Student: The target is an MTH938/NDUFAF3 family protein from Caulobacteraceae, with this sequence: MLILQDEARPWPVRSLAELTPEQFAEVIGLGAREVEFVLLGVGQVNAQPPRAVREALARAGIGLEFMDTPTAARTYNLLTAEGRRLAAALIAI

The starting binder is: SRLIERYRDIFLKELKKKGFKSKSDAVMFALAFARYMIAEYGSPDEEVQFEQYVELLNKLRDIIEERF

Predicted structure:
Amino acid sequence: MLILQDEARPWPVRSLAELTPEQFAEVIGLGAREVEFVLLGVGQVNAQPPRAVREALARAGIGLEFMDTPTAARTYNLLTAEGRRLAAALIAI
Amino acid sequence: SRLIERYRDIFLKELKKKGFKSKSDAVMFALAFARYMIAEYGSPDEEVQFEQYVELLNKLRDIIEERF
Repeated sequence: MLILQDEARPWPVRSLAELTPEQFAEVIGLGAREVEFVLLGVGQVNAQPPRAVREALARAGIGLEFMDTPTAARTYNLLTAEGRRLAAALIAI
Repeated sequence: SRLIERYRDIFLKELKKKGFKSKSDAVMFALAFARYMIAEYGSPDEEVQFEQYVELLNKLRDIIEERF
């Protein structure tokens, strides 16, 4: 699931291993002014996202933090409650 | 766990020193702090390190929620 500007959207990413920069095209298209950073919920794996994804977001000036999916969802809710502009990219568990 | 408790105490001191006015700024600091401390001093085992990061972050979030 991808959450942008408090709207949940289908995001057909089932695992961290299949993650690619193209799956962040909507986030990158909005730009760093609209999306300060992405909270990535990695699902059931305890691993870093692919370098290509990290670099693509960095080139756009968009930050990236990664954690388990439940923690990402809770952190997203905390940060957006005060109007901070971010996206959540949540791989199902 | 001793590692997590020690870093929680350090975080509390830094949080007081920085004097954040908003909860979201404090949470942003917690994200950066947890990532740094666990990357520098956490387990060399990636799966354990990931779990340590999440555990630390959750404790830091609880401190922030209590204070804000």

All structures and outcomes here are predictions, and none rests on a binding measurement.

What happens when the binder's leucine 31 goes to valine and its glutamate 65 to proline?

Tutor: The predicted effect is negative. Leu31, in the binder's second helix, lies against target Glu65 and Thr75, while the binder's own Glu65, in the third helix, only grazes target Leu78. The variant has no reliable placement, so its contacts are unknown. Valine has less reach and proline disrupts helices, and either could contribute.

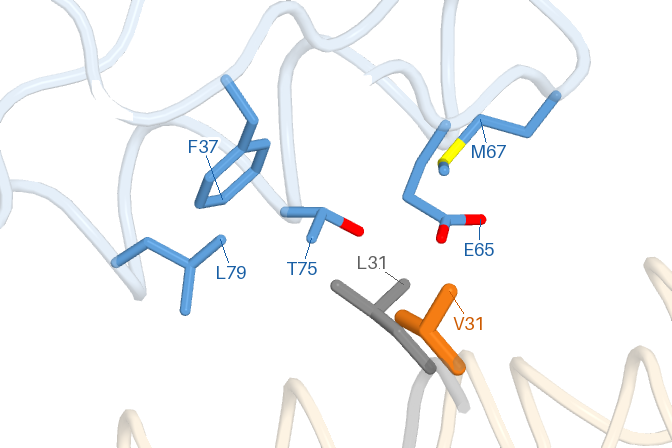
The swap of leucine 31 (gray) to valine (orange), with target residues in blue, including Glu65 and Thr75. Only one of the repeated predictions is pictured each time, with dashes for its possible hydrogen bonds; the text counts only contacts that most of the models share.

Student: What about lysine 23 to glutamate with arginine 35 to aspartate?

Tutor: By the model, this design is far less likely to bind. In the second helix, Lys23 makes a backbone hydrogen bond to target Glu82. Arg35 forms a salt bridge with target Glu65 and lies against target Phe66, hydrogen bonding to its backbone. The new pose is uncertain, but both swaps would put negative charge near a target glutamate, so repulsion is plausible.

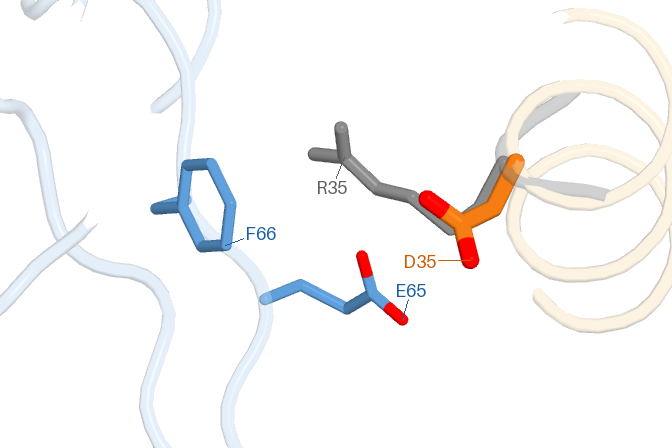
Arginine 35 to aspartate, overlaid on the earlier pose, beside target Glu65 and Phe66.

Student: And methionine 28 to glutamate with arginine 35 to isoleucine?

Tutor: The predicted effect is strongly negative, and no dependable pose emerges. Met28, in the second helix, nestles against target Phe37, Leu79 and Arg84, a largely greasy spot where glutamate may be costly to bury. Isoleucine cannot supply Arg35's salt bridge or side-chain hydrogen bond.

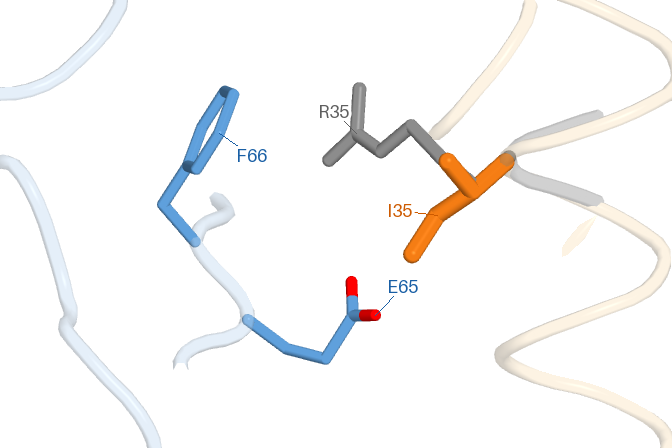
Arginine 35 to isoleucine, overlaid on the earlier pose, with target Glu65 and Phe66.

Student: How does aspartate 25 to phenylalanine with asparagine 58 to tryptophan fare?

Tutor: The model makes binding much less likely. Asp25, in the second helix, pairs with target Arg84, and Asn58, in the third, just brushes target Thr71 and Arg74. With no trustworthy pose, I can only infer that losing the salt bridge or accommodating bulky rings is costly.

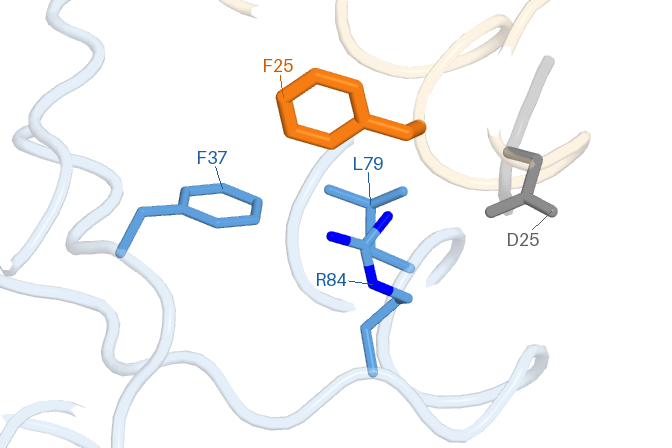
Aspartate 25 to phenylalanine, near target Phe37, Leu79 and Arg84.

Student: What of glutamate 46 to methionine with valine 54 to alanine?

Tutor: That design is less likely to bind, by the model. Both third-helix residues make only light contact, Glu46 with target Asn46 and Val54 with target Met67, Asp68 and Thr71. The variant cannot be placed reliably, and such faint contacts do little to explain the result.

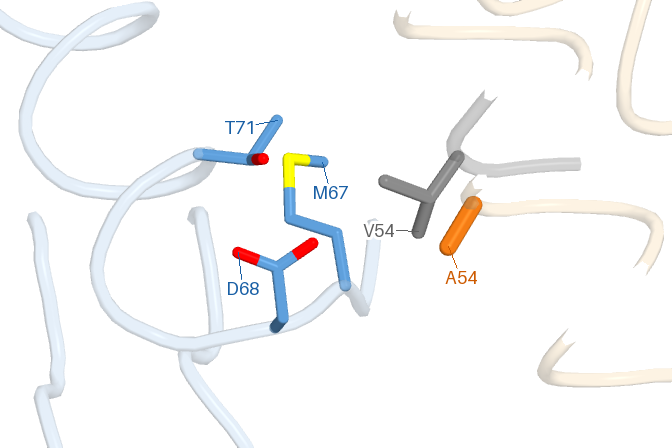
Valine 54 to alanine, facing target Met67, Asp68 and Thr71.

Student: What about leucine 15 to phenylalanine with arginine 61 to leucine?

Tutor: The predicted effect is strongly positive, so this becomes the best design so far and both swaps carry forward. Arg61, in the third helix, rests on target Leu78 but sits close to the like charge of target Arg74. Leucine contacts both without that repulsion. Binder Leu57 also gains contact with target Thr71, and binder Asn58 gains hydrogen bonds to target Thr71 and Arg74, though binder Ser24 loses one to target Glu82.

Position 15, in the first helix, has no lasting target contact before or after. Charge relief is an attractive explanation, but the swaps come together, so neither can claim the gain alone.

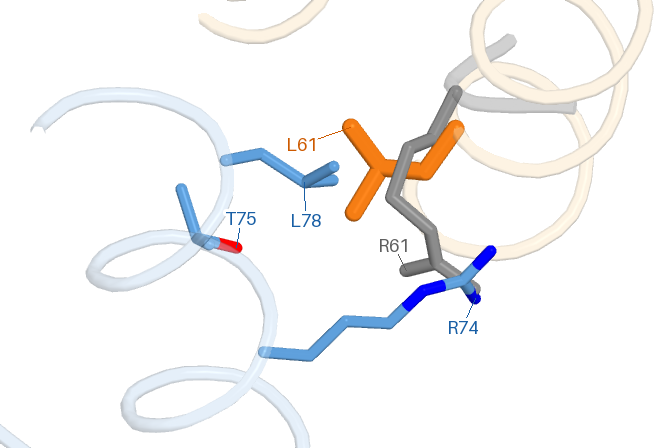
Arginine 61 to leucine, beside target Arg74, Thr75 and Leu78.

Student: From there, what do valine 27 to histidine and glutamate 46 to threonine do?

Tutor: They make binding far less likely in the model. In the second helix, His27 keeps valine's contact with target Leu79 and adds target Leu78. Thr46 gives up glutamate's hydrogen bond to target Gln48 and only skims target Asn46. Binder Lys23 and Ser24 lose their backbone hydrogen bonds to target Glu82, and binder Glu65 loses its salt bridge to target Arg74. The larger, more polar histidine may unsettle this region.

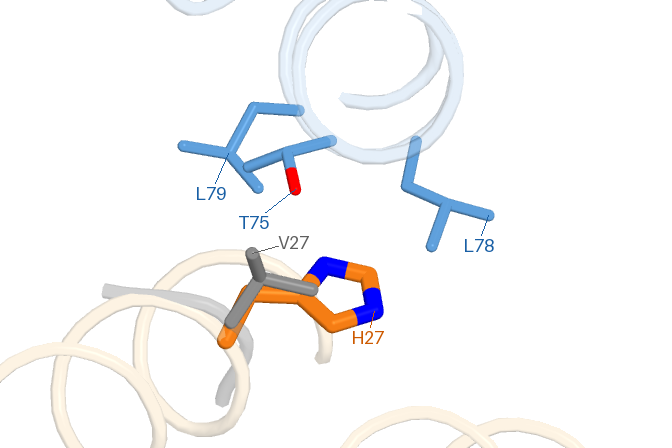
Valine 27 to histidine, with target Thr75, Leu78 and Leu79.

Student: And asparagine 58 to aspartate with aspartate 62 to serine?

Tutor: The predicted effect is negative. Asn58 hydrogen bonds to target Thr71 and Arg74, and Asp62, a helical turn away, forms a salt bridge with that arginine. Afterward, Asp58 supplies the salt bridge and Ser62 a hydrogen bond. The charge pairing survives, so the cost may lie in the lost asparagine hydrogen bonds.

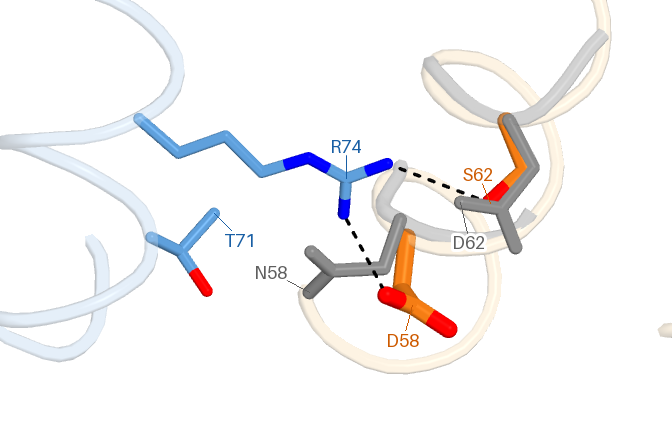
Asparagine 58 to aspartate and aspartate 62 to serine, with target Thr71 and Arg74.

Student: What comes of serine 24 to glycine with phenylalanine 50 to tyrosine?

Tutor: A design that is much less likely to bind, by the model. Ser24, in the second helix, hydrogen bonds to target Glu82 and Arg84, whereas glycine keeps only faint contacts and tends to destabilize helices. Phe50, in the third helix, sits among target Val42, Asn46, Ala47, Phe66, Met67 and Asp68. Tyrosine gains a hydrogen bond to that aspartate's backbone but loses close contact with the alanine and aspartate. Either swap could be responsible.

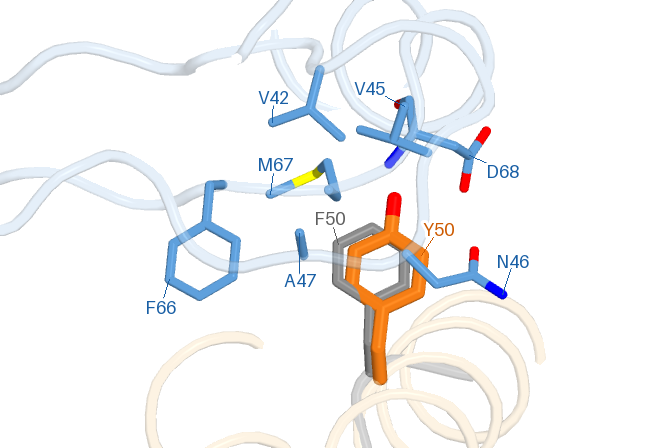
Phenylalanine 50 to tyrosine, among target Val42, Asn46, Ala47, Phe66, Met67 and Asp68.

Student: What about phenylalanine 50 to histidine with leucine 61 to isoleucine?

Tutor: The predicted effect is large and negative, with no reliable pose. Histidine is smaller and more polar, so it may fill Phe50's pocket poorly. Isoleucine branches nearer the backbone and may not reproduce leucine's fit against target Arg74 and Leu78.

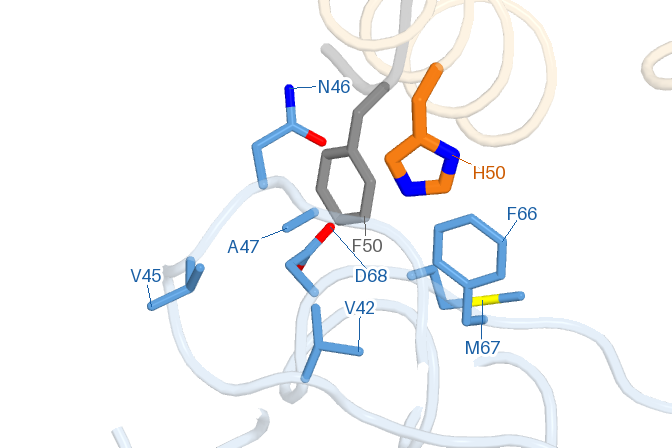
Phenylalanine 50 to histidine, near target Val42, Asn46, Phe66 and Met67.

Student: And glutamate 47 to aspartate with phenylalanine 50 to tyrosine?

Tutor: Binding becomes far less likely, by the model. Glu47, in the third helix, leans on target Asn46, and aspartate hydrogen bonds to it instead. Tyr50 bonds to the backbone of target Asp68 but loses target Val42, Ala47 and Phe66. Binder Glu51 loses its bond to target Asn46, and binder Val54 its contact with target Met67. The new hydrogen bonds apparently do not repay these losses.

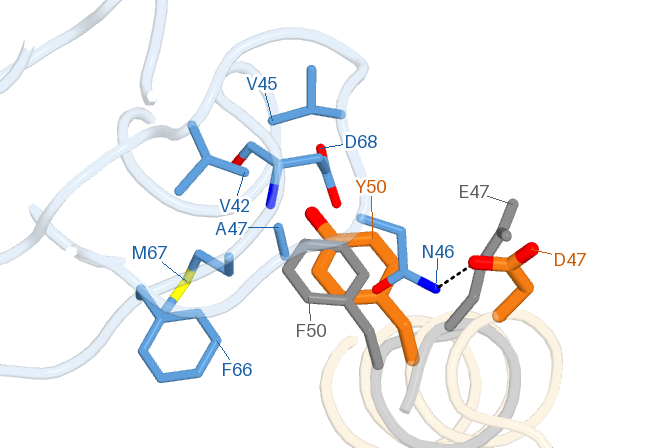
Phenylalanine 50 to tyrosine and glutamate 47 to aspartate, with target Asn46, Phe66, Met67 and Asp68.

Student: What if serine 24 to glutamine accompanies phenylalanine 50 to tyrosine?

Tutor: The predicted effect is sharply negative. Gln24 bonds to the backbone of target Leu78, in place of serine's bonds to target Glu82 and Arg84. Binder Lys23 and Asp25 lose their bonds to those residues too, suggesting that a longer side chain disturbs its neighbors. Tyr50 bonds to the backbones of target Val45 and Asp68 but loses target Ala47.

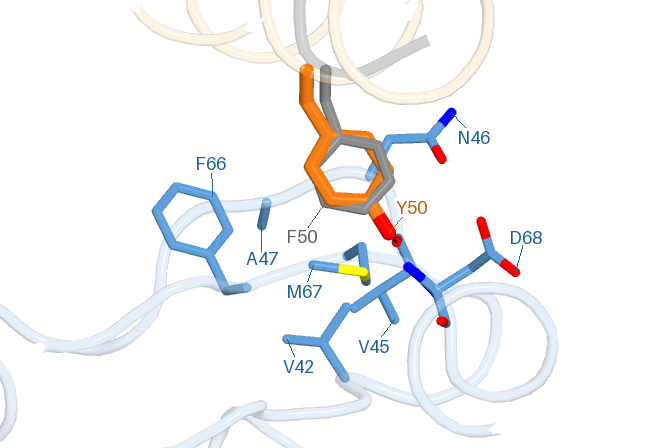
Phenylalanine 50 to tyrosine, with target Val42, Val45, Ala47 and Asp68.

Student: How about serine 24 to lysine with leucine 57 to glycine?

Tutor: This design is far less likely to bind, by the model, and its pose is unresolved. Lysine would bring bulk and positive charge near target Arg84, serine's partner. Glycine removes the side chain that rests on target Met67 and Thr71, and may loosen the binder's third helix.

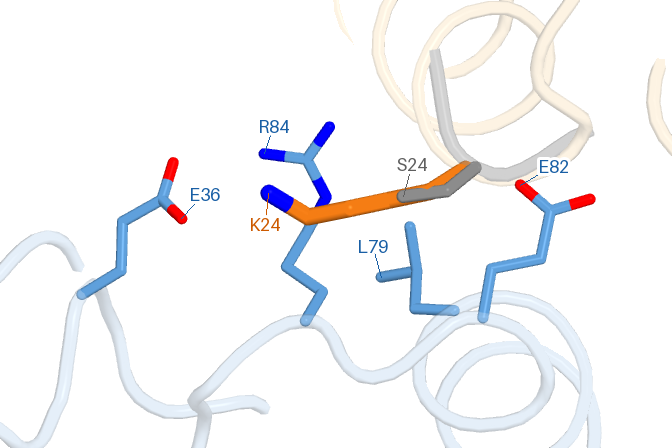
Serine 24 to lysine, overlaid on the earlier pose, near target Leu79, Glu82 and Arg84.

Student: And methionine 28 to serine with glutamate 47 to aspartate?

Tutor: The predicted effect is heavily negative. Ser28 hydrogen bonds to target Arg84 but gives up methionine's contacts with target Phe37 and Leu79. Binder Asp25 loses its salt bridge, and binder Phe50 its contact with target Ala47. Asp47 touches target Asn46 as glutamate does, so the uncovered greasy patch seems the likelier cause.

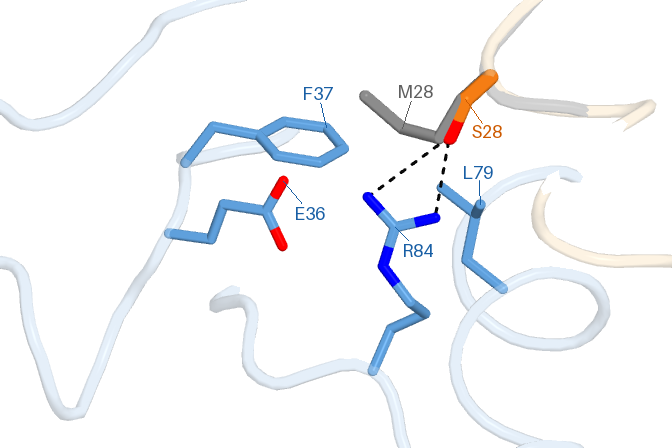
Methionine 28 to serine, facing target Phe37, Leu79 and Arg84.

Student: What about aspartate 25 to serine with phenylalanine 50 to tyrosine?

Tutor: The model rates it much less likely to bind. Ser25 has no lasting contact to replace the salt bridge with target Arg84. Of the phenylalanine's partners, Tyr50 retains only target Asn46 and Phe66, and binder Leu57 loses target Thr71. Tyrosine's hydroxyl may hinder seating of the ring, though every tyrosine design also carries another swap.

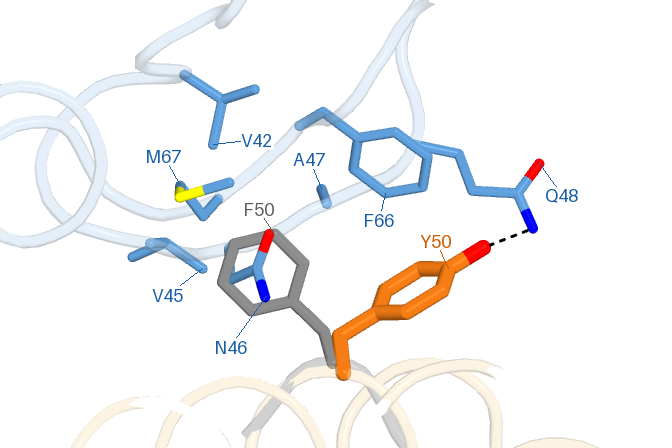
Phenylalanine 50 to tyrosine, with target Val42, Asn46, Phe66 and Met67.

Student: What do serine 22 to isoleucine and phenylalanine 50 to proline give?

Tutor: A large negative predicted effect. Ser22, in the loop before the second helix, hydrogen bonds to target Glu82, which isoleucine merely touches. Pro50 keeps only target Asn46, and binder Glu47 and Glu51 lose their hold on that residue. Binder Val54 shifts from target Met67 to Asn46. An emptied pocket and a strained helix are both plausible costs.

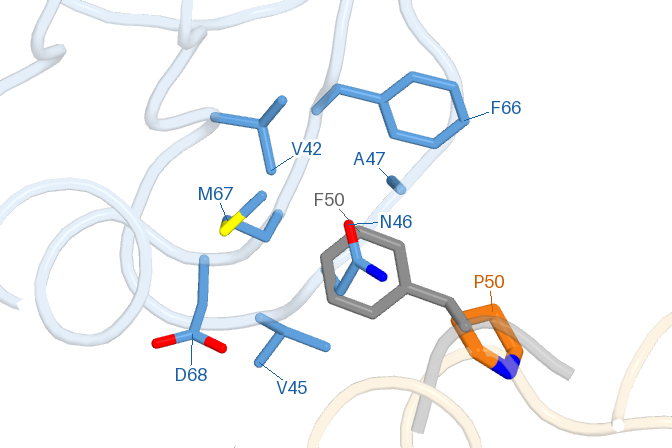
Phenylalanine 50 to proline, near target Val42, Asn46, Phe66 and Met67.

Student: And arginine 35 to alanine with phenylalanine 50 to tryptophan?

Tutor: By the model, binding is far less likely. Ala35 loses arginine's links to target Glu65 and Phe66. Trp50 touches target Asn46, Phe66 and Met67 but loses Val42, Ala47 and Asp68, so a bigger ring does not bring broader contact. Binder Leu57 also parts from target Thr71.

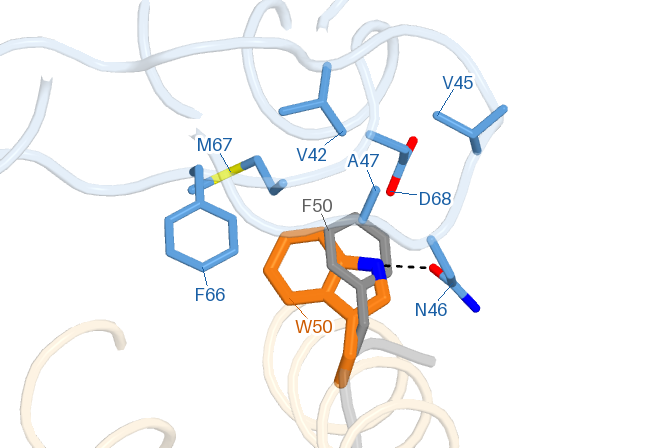
Phenylalanine 50 to tryptophan, among target Val42, Asn46, Ala47, Phe66, Met67 and Asp68.

Student: What about tyrosine 7 to leucine with isoleucine 63 to valine?

Tutor: This design is more likely to bind, by the model, and both swaps carry forward into the best design so far. Neither position, in the first and third helices respectively, has lasting target contact before or after. The contacts do not explain the gain, which might come from the binder's own fold.

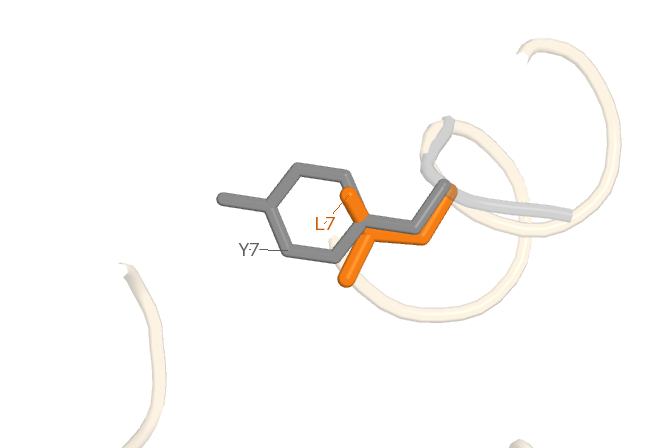
Tyrosine 7 to leucine, with no target residue near enough to draw.

Student: And serine 24 to alanine with glutamate 47 to lysine?

Tutor: The predicted effect is negative. Ala24 touches target Glu82 and Arg84 but lacks serine's hydrogen bonds to them. Lys47 only grazes target Asn46, where glutamate sits closely. Either loss could matter.

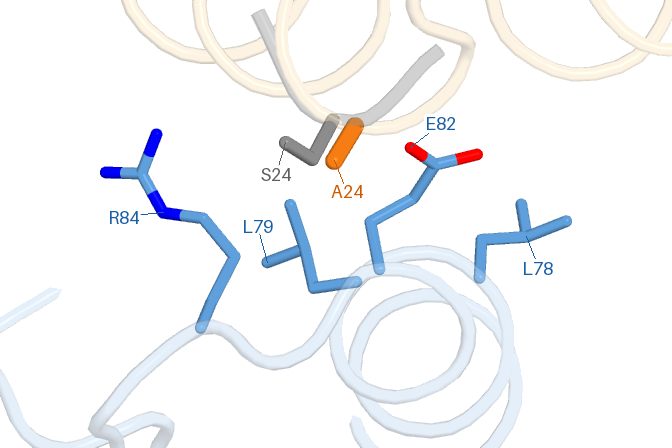
Serine 24 to alanine, beside target Leu79, Glu82 and Arg84.

Student: Which design is best overall?

Tutor: The one combining tyrosine 7 to leucine, leucine 15 to phenylalanine, arginine 61 to leucine and isoleucine 63 to valine. By the model, it is far more likely to bind than the starting design, and its interface is predicted with confidence.

Its sequence is: SRLIERLRDIFLKEFKKKGFKSKSDAVMFALAFARYMIAEYGSPDEEVQFEQYVELLNKLLDVIEERF

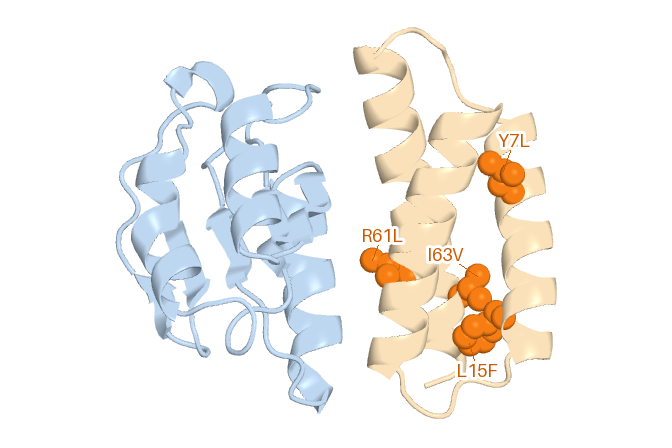
The whole final complex, with the target pale blue, the binder pale orange and side chains that differ from the start as orange spheres.

Student: So what does this target want from a binder?

Tutor: Since all swaps come in pairs, preferences at single positions are inferences. Along the binder's second helix, the predictions favor hydrophobic Val27, Met28 and Leu31 over target Phe37, Thr75, Leu78 and Leu79. Next to them, they favor small hydrogen-bonding residues, Ser22 and Ser24, toward target Glu82, and acidic Asp25 opposite target Arg84. A long, positive Arg35 suits target Glu65 and the backbone of target Phe66.

Along the third helix, they favor phenylalanine at 50, between target Val42, Phe66 and Met67, with hydrophobic Val54 and Leu57 also covering that methionine. Around target Arg74, they favor uncharged Leu61, hydrogen-bonding Asn58, and the binder's acidic Asp62 and Glu65.

They argue against placing like charges together, putting polar residues on the greasy patches, changing the ring at 50, adding bulk at 24, introducing glycine or proline into the contacting helices, and trading established packing for a new hydrogen bond.